Client: The target is a YARHG domain-containing protein from an unclassified Hyphomicrobium.

Target sequence: MKRAFYVVVALAFAGPAMAGDEDPARLCFEDVGCVQNRVIARADAERLGCDQLWTVRNGIFAARGYCFHTERGKQEFGNDGCRYPVQEDVPLNDFERANIRIIQSIEKRRGC

Starting nanobody, numbered sequentially: EVQLVESGGGLVQAGDSLRLSCTASGRTFSISLTAWFRQAPGKEREFVSVIRRSDGSTDYADSVRGRFSISADSAKNTVYLQMNSLKPEDTAVYYCAVRYYWIPGQQRPPSGYRHWGQGTQVTVSS

Computed backbone of the complex, before any changes:
């Protein structure tokens, strides 16, 4: 009696592995992409609602150590390990500043 | 605000399988990561698995790799955890959590997640 066991060698990829080469300090959003090393497309930001725009803009500040004063900011990002209680003191790079300006212009136009 | 509801927990025997569900409602559009954590009595909450919505990429704790599989159904706003070959040490309350952003290599710590479900109990008897 011979039992033929066909072992299907399933390659262990249920989906692509999450980043094996970690690129430190790169903040990314699904809607607009990474915000610390590129300027987002205005068209991408235009598709976002007020809550999403708020999340991207404040995420930039959170990643740089801003200490939120609003309950919304504390609840969304937390203040654990924050360093800058004054938003103007937060050390942003040129990409981050440009991205904030794009988002703020859209927020202002919509009355967010 | 997002609301997360876990389901599918229960009592099973060692070697059994179980599928957990995490269904999101409310602010679901921009979810970047959905993760599973677990907490056994007297222990800290520990990372189990995570999936990134946009590209389906996944990560697993070493203790579950090869036994657990995370997947998503975007039409239902639901993320699943298929748990095979369950062991008594898998006994815990399982929580789902979401994040609206992603930093490569920083997806595992529970302190990075601000939006949690209430959990579902999984008990694996020997």
């Amino acid at each position: 009696m011979k039992r033929a066991f066909y072992v299907v060698v399933a390659l262990a990829f249920a989906g692509p592995a999450m980043a094996g080469d970690e690129d430190p300090a790169r903040l990314c959003f699904e809607d607009v992409g990474c915000v610390q090393n590129r300027v987002i497309a205005r068209a991408d930001a235009e598709r976002l609602g007020c809550d999403q725009l708020w999340t991207v803009r404040n995420g930039i500040f959170a990643a740089r150590g801003y200490c939120f004063h609003t309950e919304r900011g504390k609840q969304e990002f937390g203040n654990d390990g924050c360093r800058y209680p004054v938003q103007e003191d937060v050390p942003l790079n040129d990409f981050e500043r440009a991205n904030i300006r794009i988002i703020q212009s859209i927020e202002k136009r919509r009355g967010c | 605000e997002v609301q997360l509801v876990e389901s599918g927990g229960g009592l099973v025997q060692a070697g059994d399988s179980l599928r957990l569900s995490c269904t999101a409602s409310g602010r679901t559009f921009s979810i970047s990561l959905t993760a599973w954590f677990r907490q056994a009595p007297g222990k800290e909450r520990e990372f189990v698995s995570v999936i990134r919505r946009s590209d389906g990429s996944t990560d697993y704790a070493d203790s579950v790799r090869g036994r657990f599989s995370i997947s998503a159904d975007s039409a239902k706003n639901t993320v699943y955890l298929q748990m095979n070959s369950l062991k008594p040490e898998d006994t815990a309350v399982y929580y789902c959590a979401v994040r609206y952003y992603w930093i490569p290599g920083q997806q595992r710590p529970p302190s990075g997640y601000r939006h949690w479900g209430q959990g579902t109990q999984v008990t694996v008897s020997s």

Consultant: Every structure and every effect on binding here is a model's prediction, with no experiment behind it.

Client: What does Y to D at position 100 do? This CDR3 tyrosine only grazes the target's F29, T55 and E76.

Consultant: Predicted affinity is lower, and the mutant has no reliable pose. Aspartate would put a negative charge near the target's E76, so repulsion is a plausible cause.

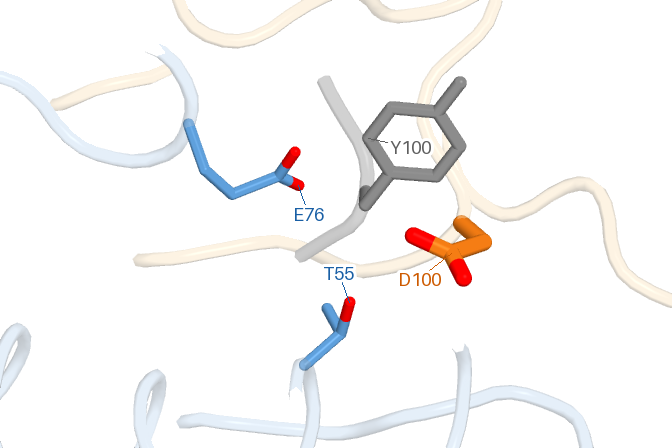
Y to D at position 100 near the target's T55 and E76, with the old side chain gray, the new one orange and target residues blue. In every panel, a dashed line is a polar contact in that particular model; the text goes by what most predictions agree on, which may be fewer bonds.

Client: And Y to A at position 101? That tyrosine rests against the target's L27, F29 and F77.

Consultant: Computed binding goes down, with no dependable placement of the nanobody. Those three residues form a hydrophobic patch, and alanine's methyl group probably covers too little of it.

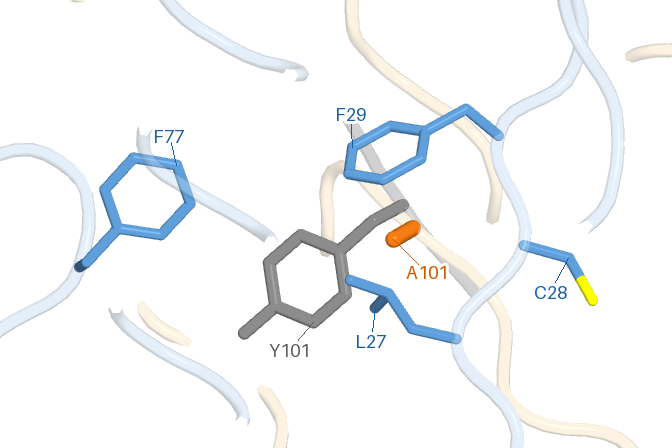
Y to A at position 101, with the target's L27, F29 and F77.

Client: In CDR2, R52 forms a salt bridge with the target's E30. What about R to H at position 52?

Consultant: That mutant is inferior by the score, and its pose is uncertain. Histidine is shorter and mostly uncharged, so it is unlikely to preserve the bridge.

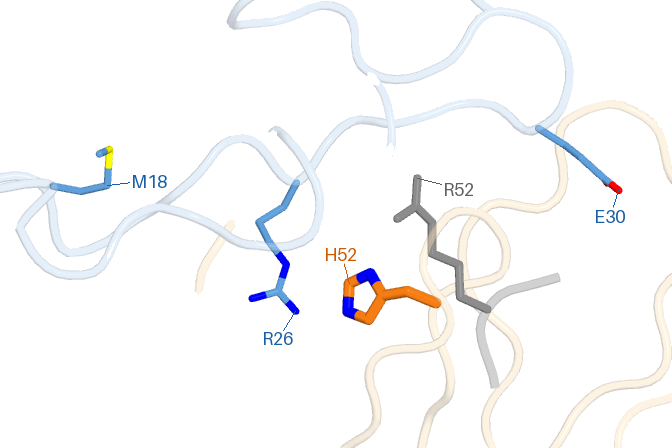
R to H at position 52, with the target's M18, R26 and E30.

Client: How about Y to S at position 100, again replacing the ring that brushes the target's F29, T55 and E76?

Consultant: Predicted affinity is about the same, so the parent sequence stays. Serine hydrogen-bonds to the target's E76, and the pose shifts, bringing the binder's F29 against the target's D51. Meanwhile, the binder's R27 loses its hydrogen bond to the target's T55, and CDR2 gives up contacts with the target's P16 and M18. Gains and losses seem to cancel, and the ring looks dispensable.

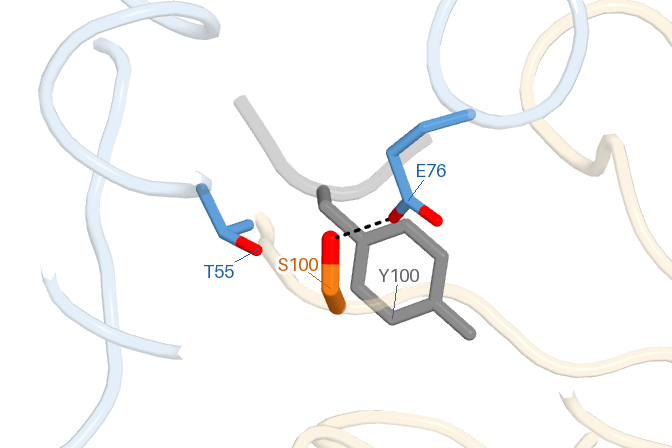
Y to S at position 100, with the target's T55 and E76.

Client: Take F to R at position 29 with Y to N at position 101. The binder's F29 lies against the target's Q52, and Y101 covers the hydrophobic patch.

Consultant: Computed binding goes down sharply, and no trustworthy pose emerges. A small polar asparagine should be a poor cover for the patch, but the arginine may also contribute to the drop.

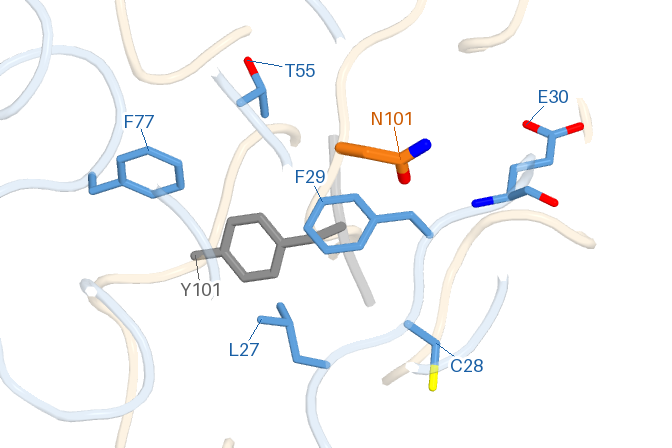
Y to N at position 101, with the target's L27, F29, T55 and F77.

Client: What happens with S to A at position 54? The serine sits against the target's E30 and hydrogen-bonds to it.

Consultant: Predicted affinity is lower, and the binding geometry is unresolved. Alanine removes only the hydroxyl, which suggests that its hydrogen bond helps hold this arrangement together.

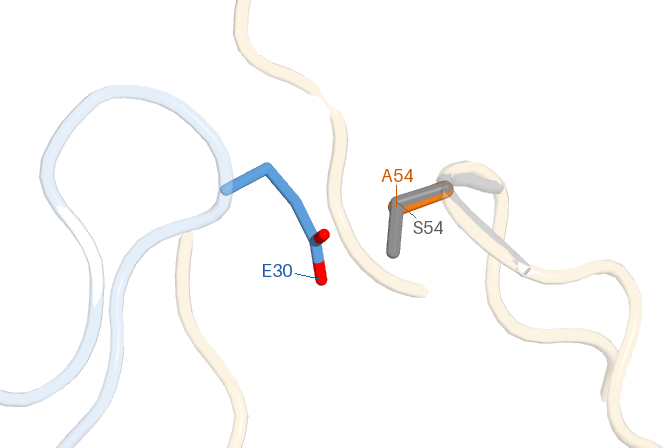
S to A at position 54, overlaid on the parent's pose beside the target's E30.

Client: Suppose the ring on the target's L27, F29 and F77 is replaced another way, by Y to V at position 101.

Consultant: By the score it is inferior, with no firm pose. Hydrophobicity alone appears insufficient, since a short, branched valine lacks the reach and flat face of tyrosine.

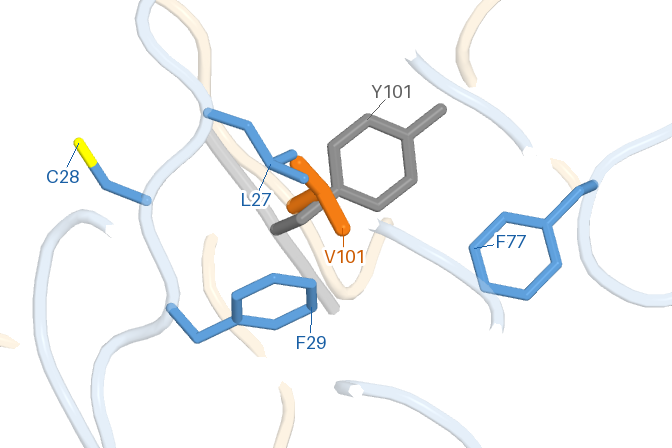
Y to V at position 101, overlaid on the parent's pose with the target's L27, F29 and F77.

Client: What about G to S at position 56 with Y to R at position 101? The glycine skims the target's G15 and P16, while the tyrosine lies on the patch.

Consultant: Computed binding goes down, and the placement is doubtful. Arginine has length but brings charge to a nonpolar surface. That would fit the other replacements of Y101, although the serine's share is unknown.

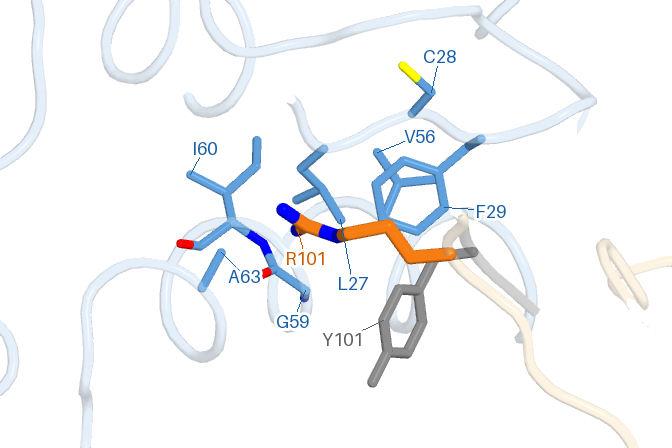
Y to R at position 101, overlaid on the parent's pose with the target's L27, F29 and A63.

Client: Now combine Y to S at position 100 with R to K at position 114. Y100 makes only light contact. R114 leans on the target's E76 and F77, hydrogen-bonds to the F77 backbone and forms a salt bridge with the target's D80.

Consultant: Predicted affinity is lower, without a convincing pose. The serine alone makes little difference, so lysine is the likely cause. It keeps the charge but lacks arginine's broad guanidinium group, which can donate hydrogen bonds in several directions.

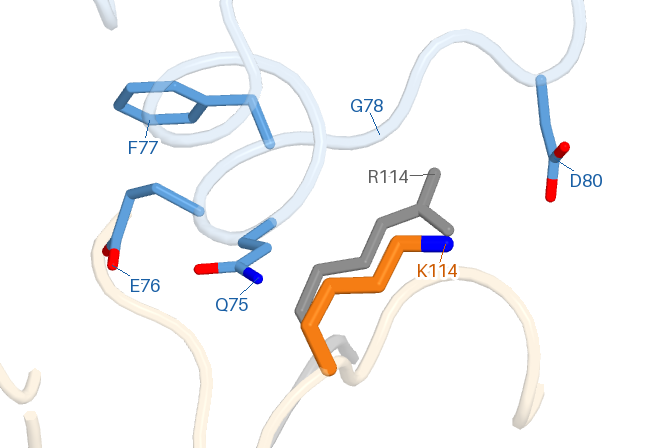
R to K at position 114, with the target's E76, F77 and D80.

Client: And R to E at both positions 27 and 52? R27 hydrogen-bonds to the target's T55 and pairs with its E76, while R52 pairs with its E30.

Consultant: The mutant is inferior by the score and has no settled pose. Both salt bridges would become encounters between negative charges, a likely explanation, though the two costs cannot be separated.

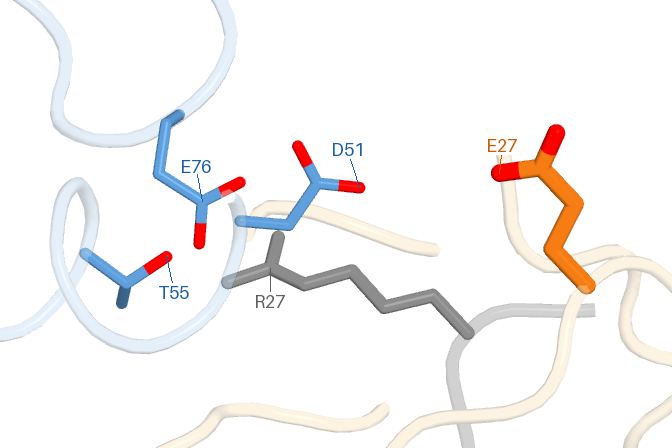
R to E at position 27, overlaid on the parent's pose with the target's D51, T55 and E76.

Client: How does Y to F at position 100 fare with W to V at position 102? Y100 is at the fringe of the contact. W102 rests on the target's A19 and C28, with a backbone hydrogen bond to C28.

Consultant: Computed binding goes down, and the pose is unreliable. Position 100 tolerates serine, which casts some suspicion on the valine. Its branching might disturb the backbone pairing, but neither mutation is isolated.

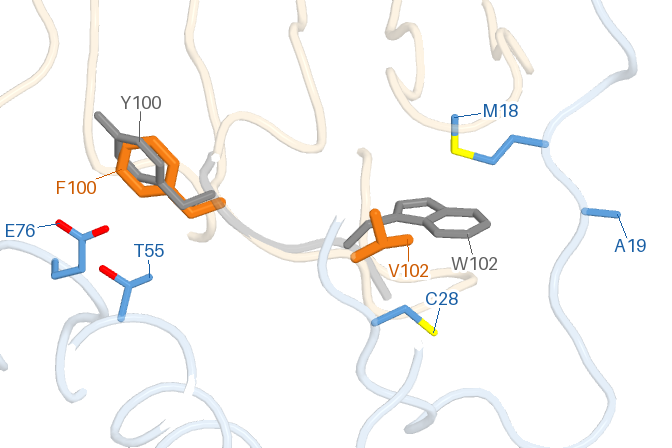
Y to F at position 100 and W to V at position 102, with the target's A19, C28, T55 and E76.

Client: What of R to Y at position 52 with D to L at position 59? R52 has its salt bridge to the target's E30, and D59 touches the target's M18.

Consultant: Predicted affinity is lower, with the nanobody's position left unclear. Every replacement of R52 so far removes the positive charge facing E30, a possible common cause. The leucine's own effect is hidden.

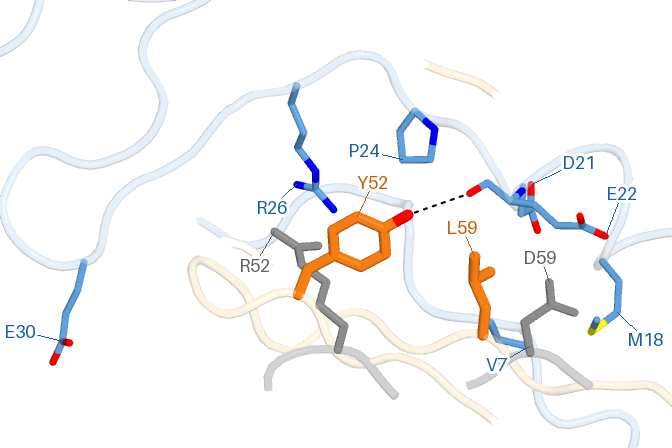
R to Y at position 52 and D to L at position 59, with the target's M18, R26 and E30.

Client: Consider S to Q at position 54 with Y to G at position 100. The serine hydrogen-bonds to the target's E30, and the tyrosine just reaches its F29, T55 and E76.

Consultant: This one is inferior by the score, and no clear pose forms. Glutamine may be too long to reproduce serine's hydrogen bond, and glycine may loosen CDR3. Either could be responsible.

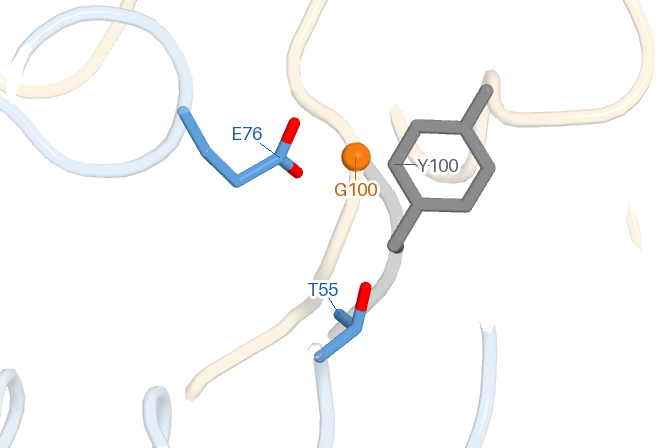
Y to G at position 100, with the target's T55 and E76.

Client: And T to V at position 58 with Y to L at position 100? T58 makes backbone hydrogen bonds with the target's P16 and M18, while Y100 hardly engages the target.

Consultant: Computed binding is essentially unchanged, and the parent sequence is retained. Leucine settles against the target's T55 and E76, but valine only brushes its G15 and M18. The binder also loses the hydrogen bond from R27 to T55 and the packing of R114 on E76. It looks like an even trade.

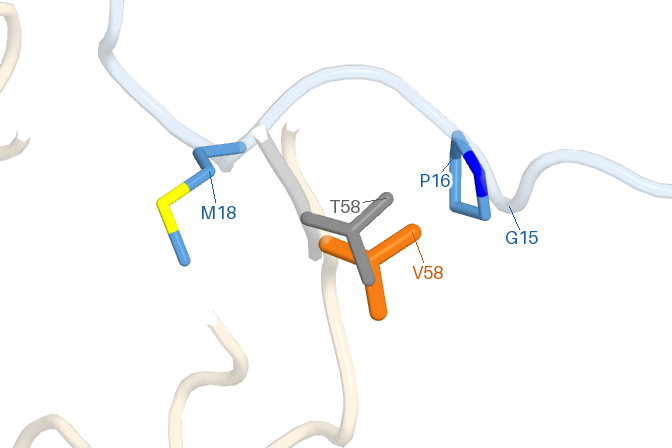
T to V at position 58, with the target's G15, P16 and M18.

Client: What about S to T at position 32 with Q to R at position 106? S32, in CDR1, touches and hydrogen-bonds to the target's E30. Q106, in CDR3, has no consistent partner.

Consultant: Predicted affinity is much higher, and this mutant becomes the parent sequence. T32 hydrogen-bonds to the backbone of the target's E30, and R106 to the backbone of its A62 and F77. The pose shifts, letting the binder's Y101 pack on the target's T55 and hydrogen-bond to E76.

There are costs. The binder's R27 loses its bonds to T55 and E76, its F29 leaves the target's Q52, and its R52 ends up near the target's like-charged R26. Arginine's reach to backbone carbonyls plausibly anchors the new pose, but the credit belongs to the pair of mutations.

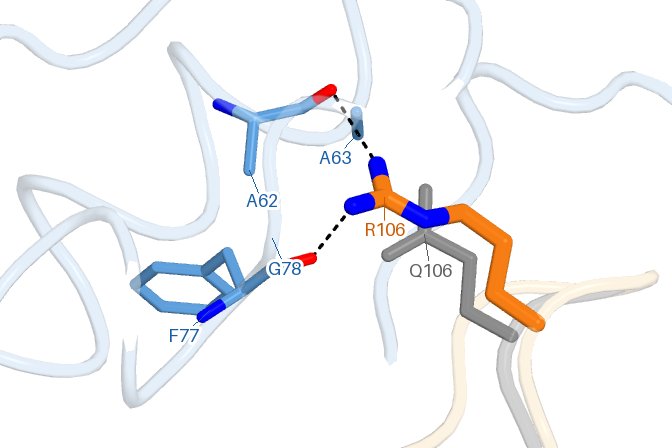
Q to R at position 106, with the old binder overlaid on the new pose beside the target's A62, F77 and G78.

Client: From there, what does W to D at position 102 do? The tryptophan now lies on the target's M18 and keeps its backbone hydrogen bond with the target's C28.

Consultant: Computed binding goes up, so the mutation joins the parent sequence. D102 preserves the backbone bond and adds a salt bridge to the target's R26, while the binder's R52 gains one to the target's E22. An acid may ease the crowding of positive charge between R26 and R52. In this pose, that seems worth more than tryptophan's bulk.

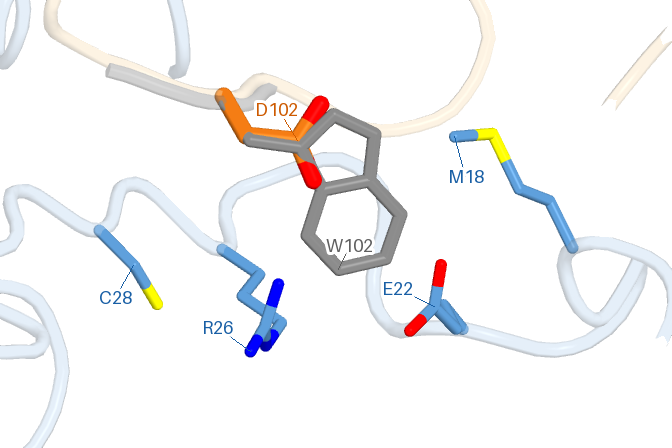
W to D at position 102, with the target's M18, E22, R26 and C28.

Client: And F to H at position 29 with P to E at position 104? The binder's F29 now rests on the target's E30, and P104 on the target's E22 and R26.

Consultant: The mutant is superior by the score, and both mutations enter the parent sequence. H29 only grazes the target's E30 and D31. E104 lies against the target's R26 and forms a backbone hydrogen bond with it. The binder's I103 gains contact with the target's F77, while R52 loses its bridge to E22. Unlike proline, glutamate has a backbone NH to donate, which may explain the gain, though histidine could contribute too.

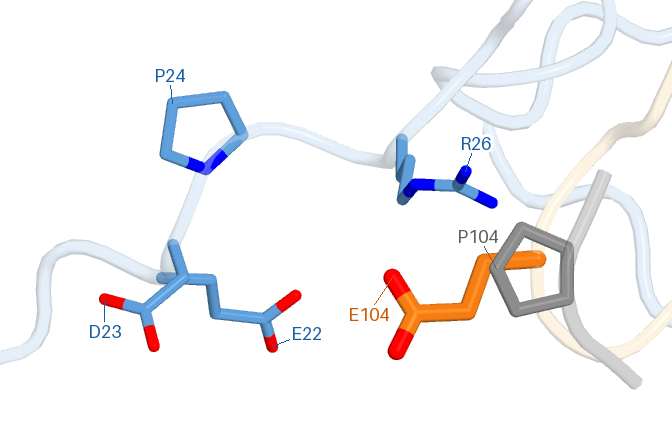
P to E at position 104, with the target's E22 and R26.

Client: What about R to Q at position 106 with S to G at position 111? R106 hydrogen-bonds to the backbone of the target's A62, F77 and G78, while S111 lightly touches the target from Q75 to G78.

Consultant: Predicted affinity is far lower, with no credible pose, so neither mutation is kept. Glutamine is shorter and neutral, and probably cannot hold those carbonyls together. This supports an anchoring role for R106, although added flexibility from glycine may share the blame.

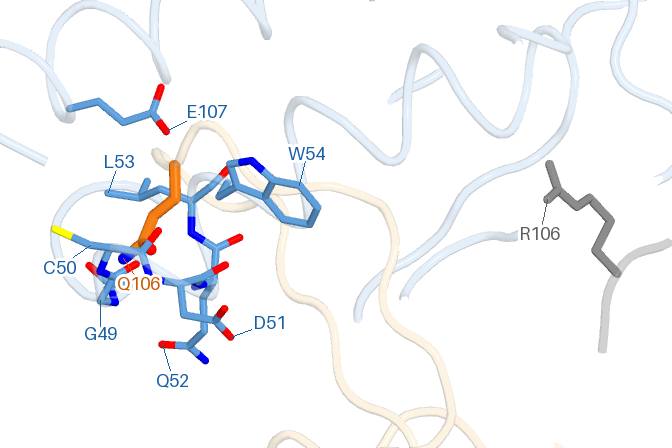
R to Q at position 106, overlaid on the parent's pose with the target's D51, Q52 and W54.

Client: Which design comes out best overall?

Consultant: The one with H29, T32, D102, E104 and R106. Its predicted affinity is much higher than the starting nanobody's, and its interface is modelled with confidence.

Final sequence: EVQLVESGGGLVQAGDSLRLSCTASGRTHSITLTAWFRQAPGKEREFVSVIRRSDGSTDYADSVRGRFSISADSAKNTVYLQMNSLKPEDTAVYYCAVRYYDIEGRQRPPSGYRHWGQGTQVTVSS

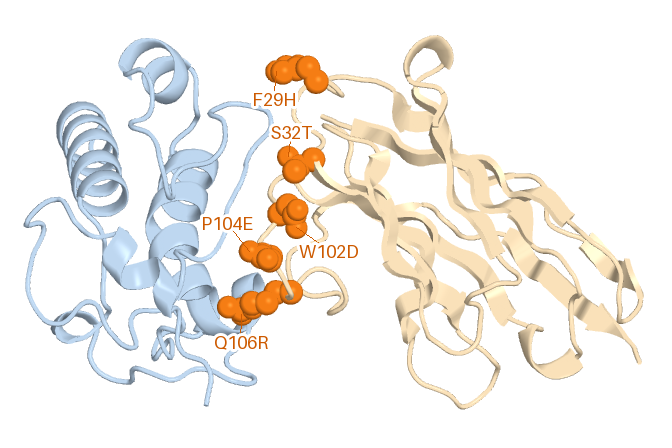
The final complex, with the target pale blue, the binder pale orange and side chains that differ from the start as orange spheres.

Client: So what does this target want from a binder?

Consultant: The predictions favor an interface carried mainly by CDR3. Tyrosine at 101 covers the target's L27, F29 and F77 and hydrogen-bonds to E76, with hydrophobic I103 alongside on L27, A63 and F77. Positions 102 and 104 pair their backbones with the target's C28 and R26, favoring an acid at 102 and apparently a non-proline residue at 104. Arginine suits 106, where it reaches the backbone of the target's A62, F77 and G78. It also suits 114, which in the final pose forms salt bridges with the target's D51 and E76. In CDR1, small hydroxyl residues at 30 and 32 engage the target's D31 and E30.

The predictions disfavor small or charged replacements for Y101, aspartate at 100 and probably lysine at 114, while neutral serine or leucine at 100 seems tolerated. They also argue against removing R52 or S54, although that evidence comes from the starting pose, where both bond to the target's E30.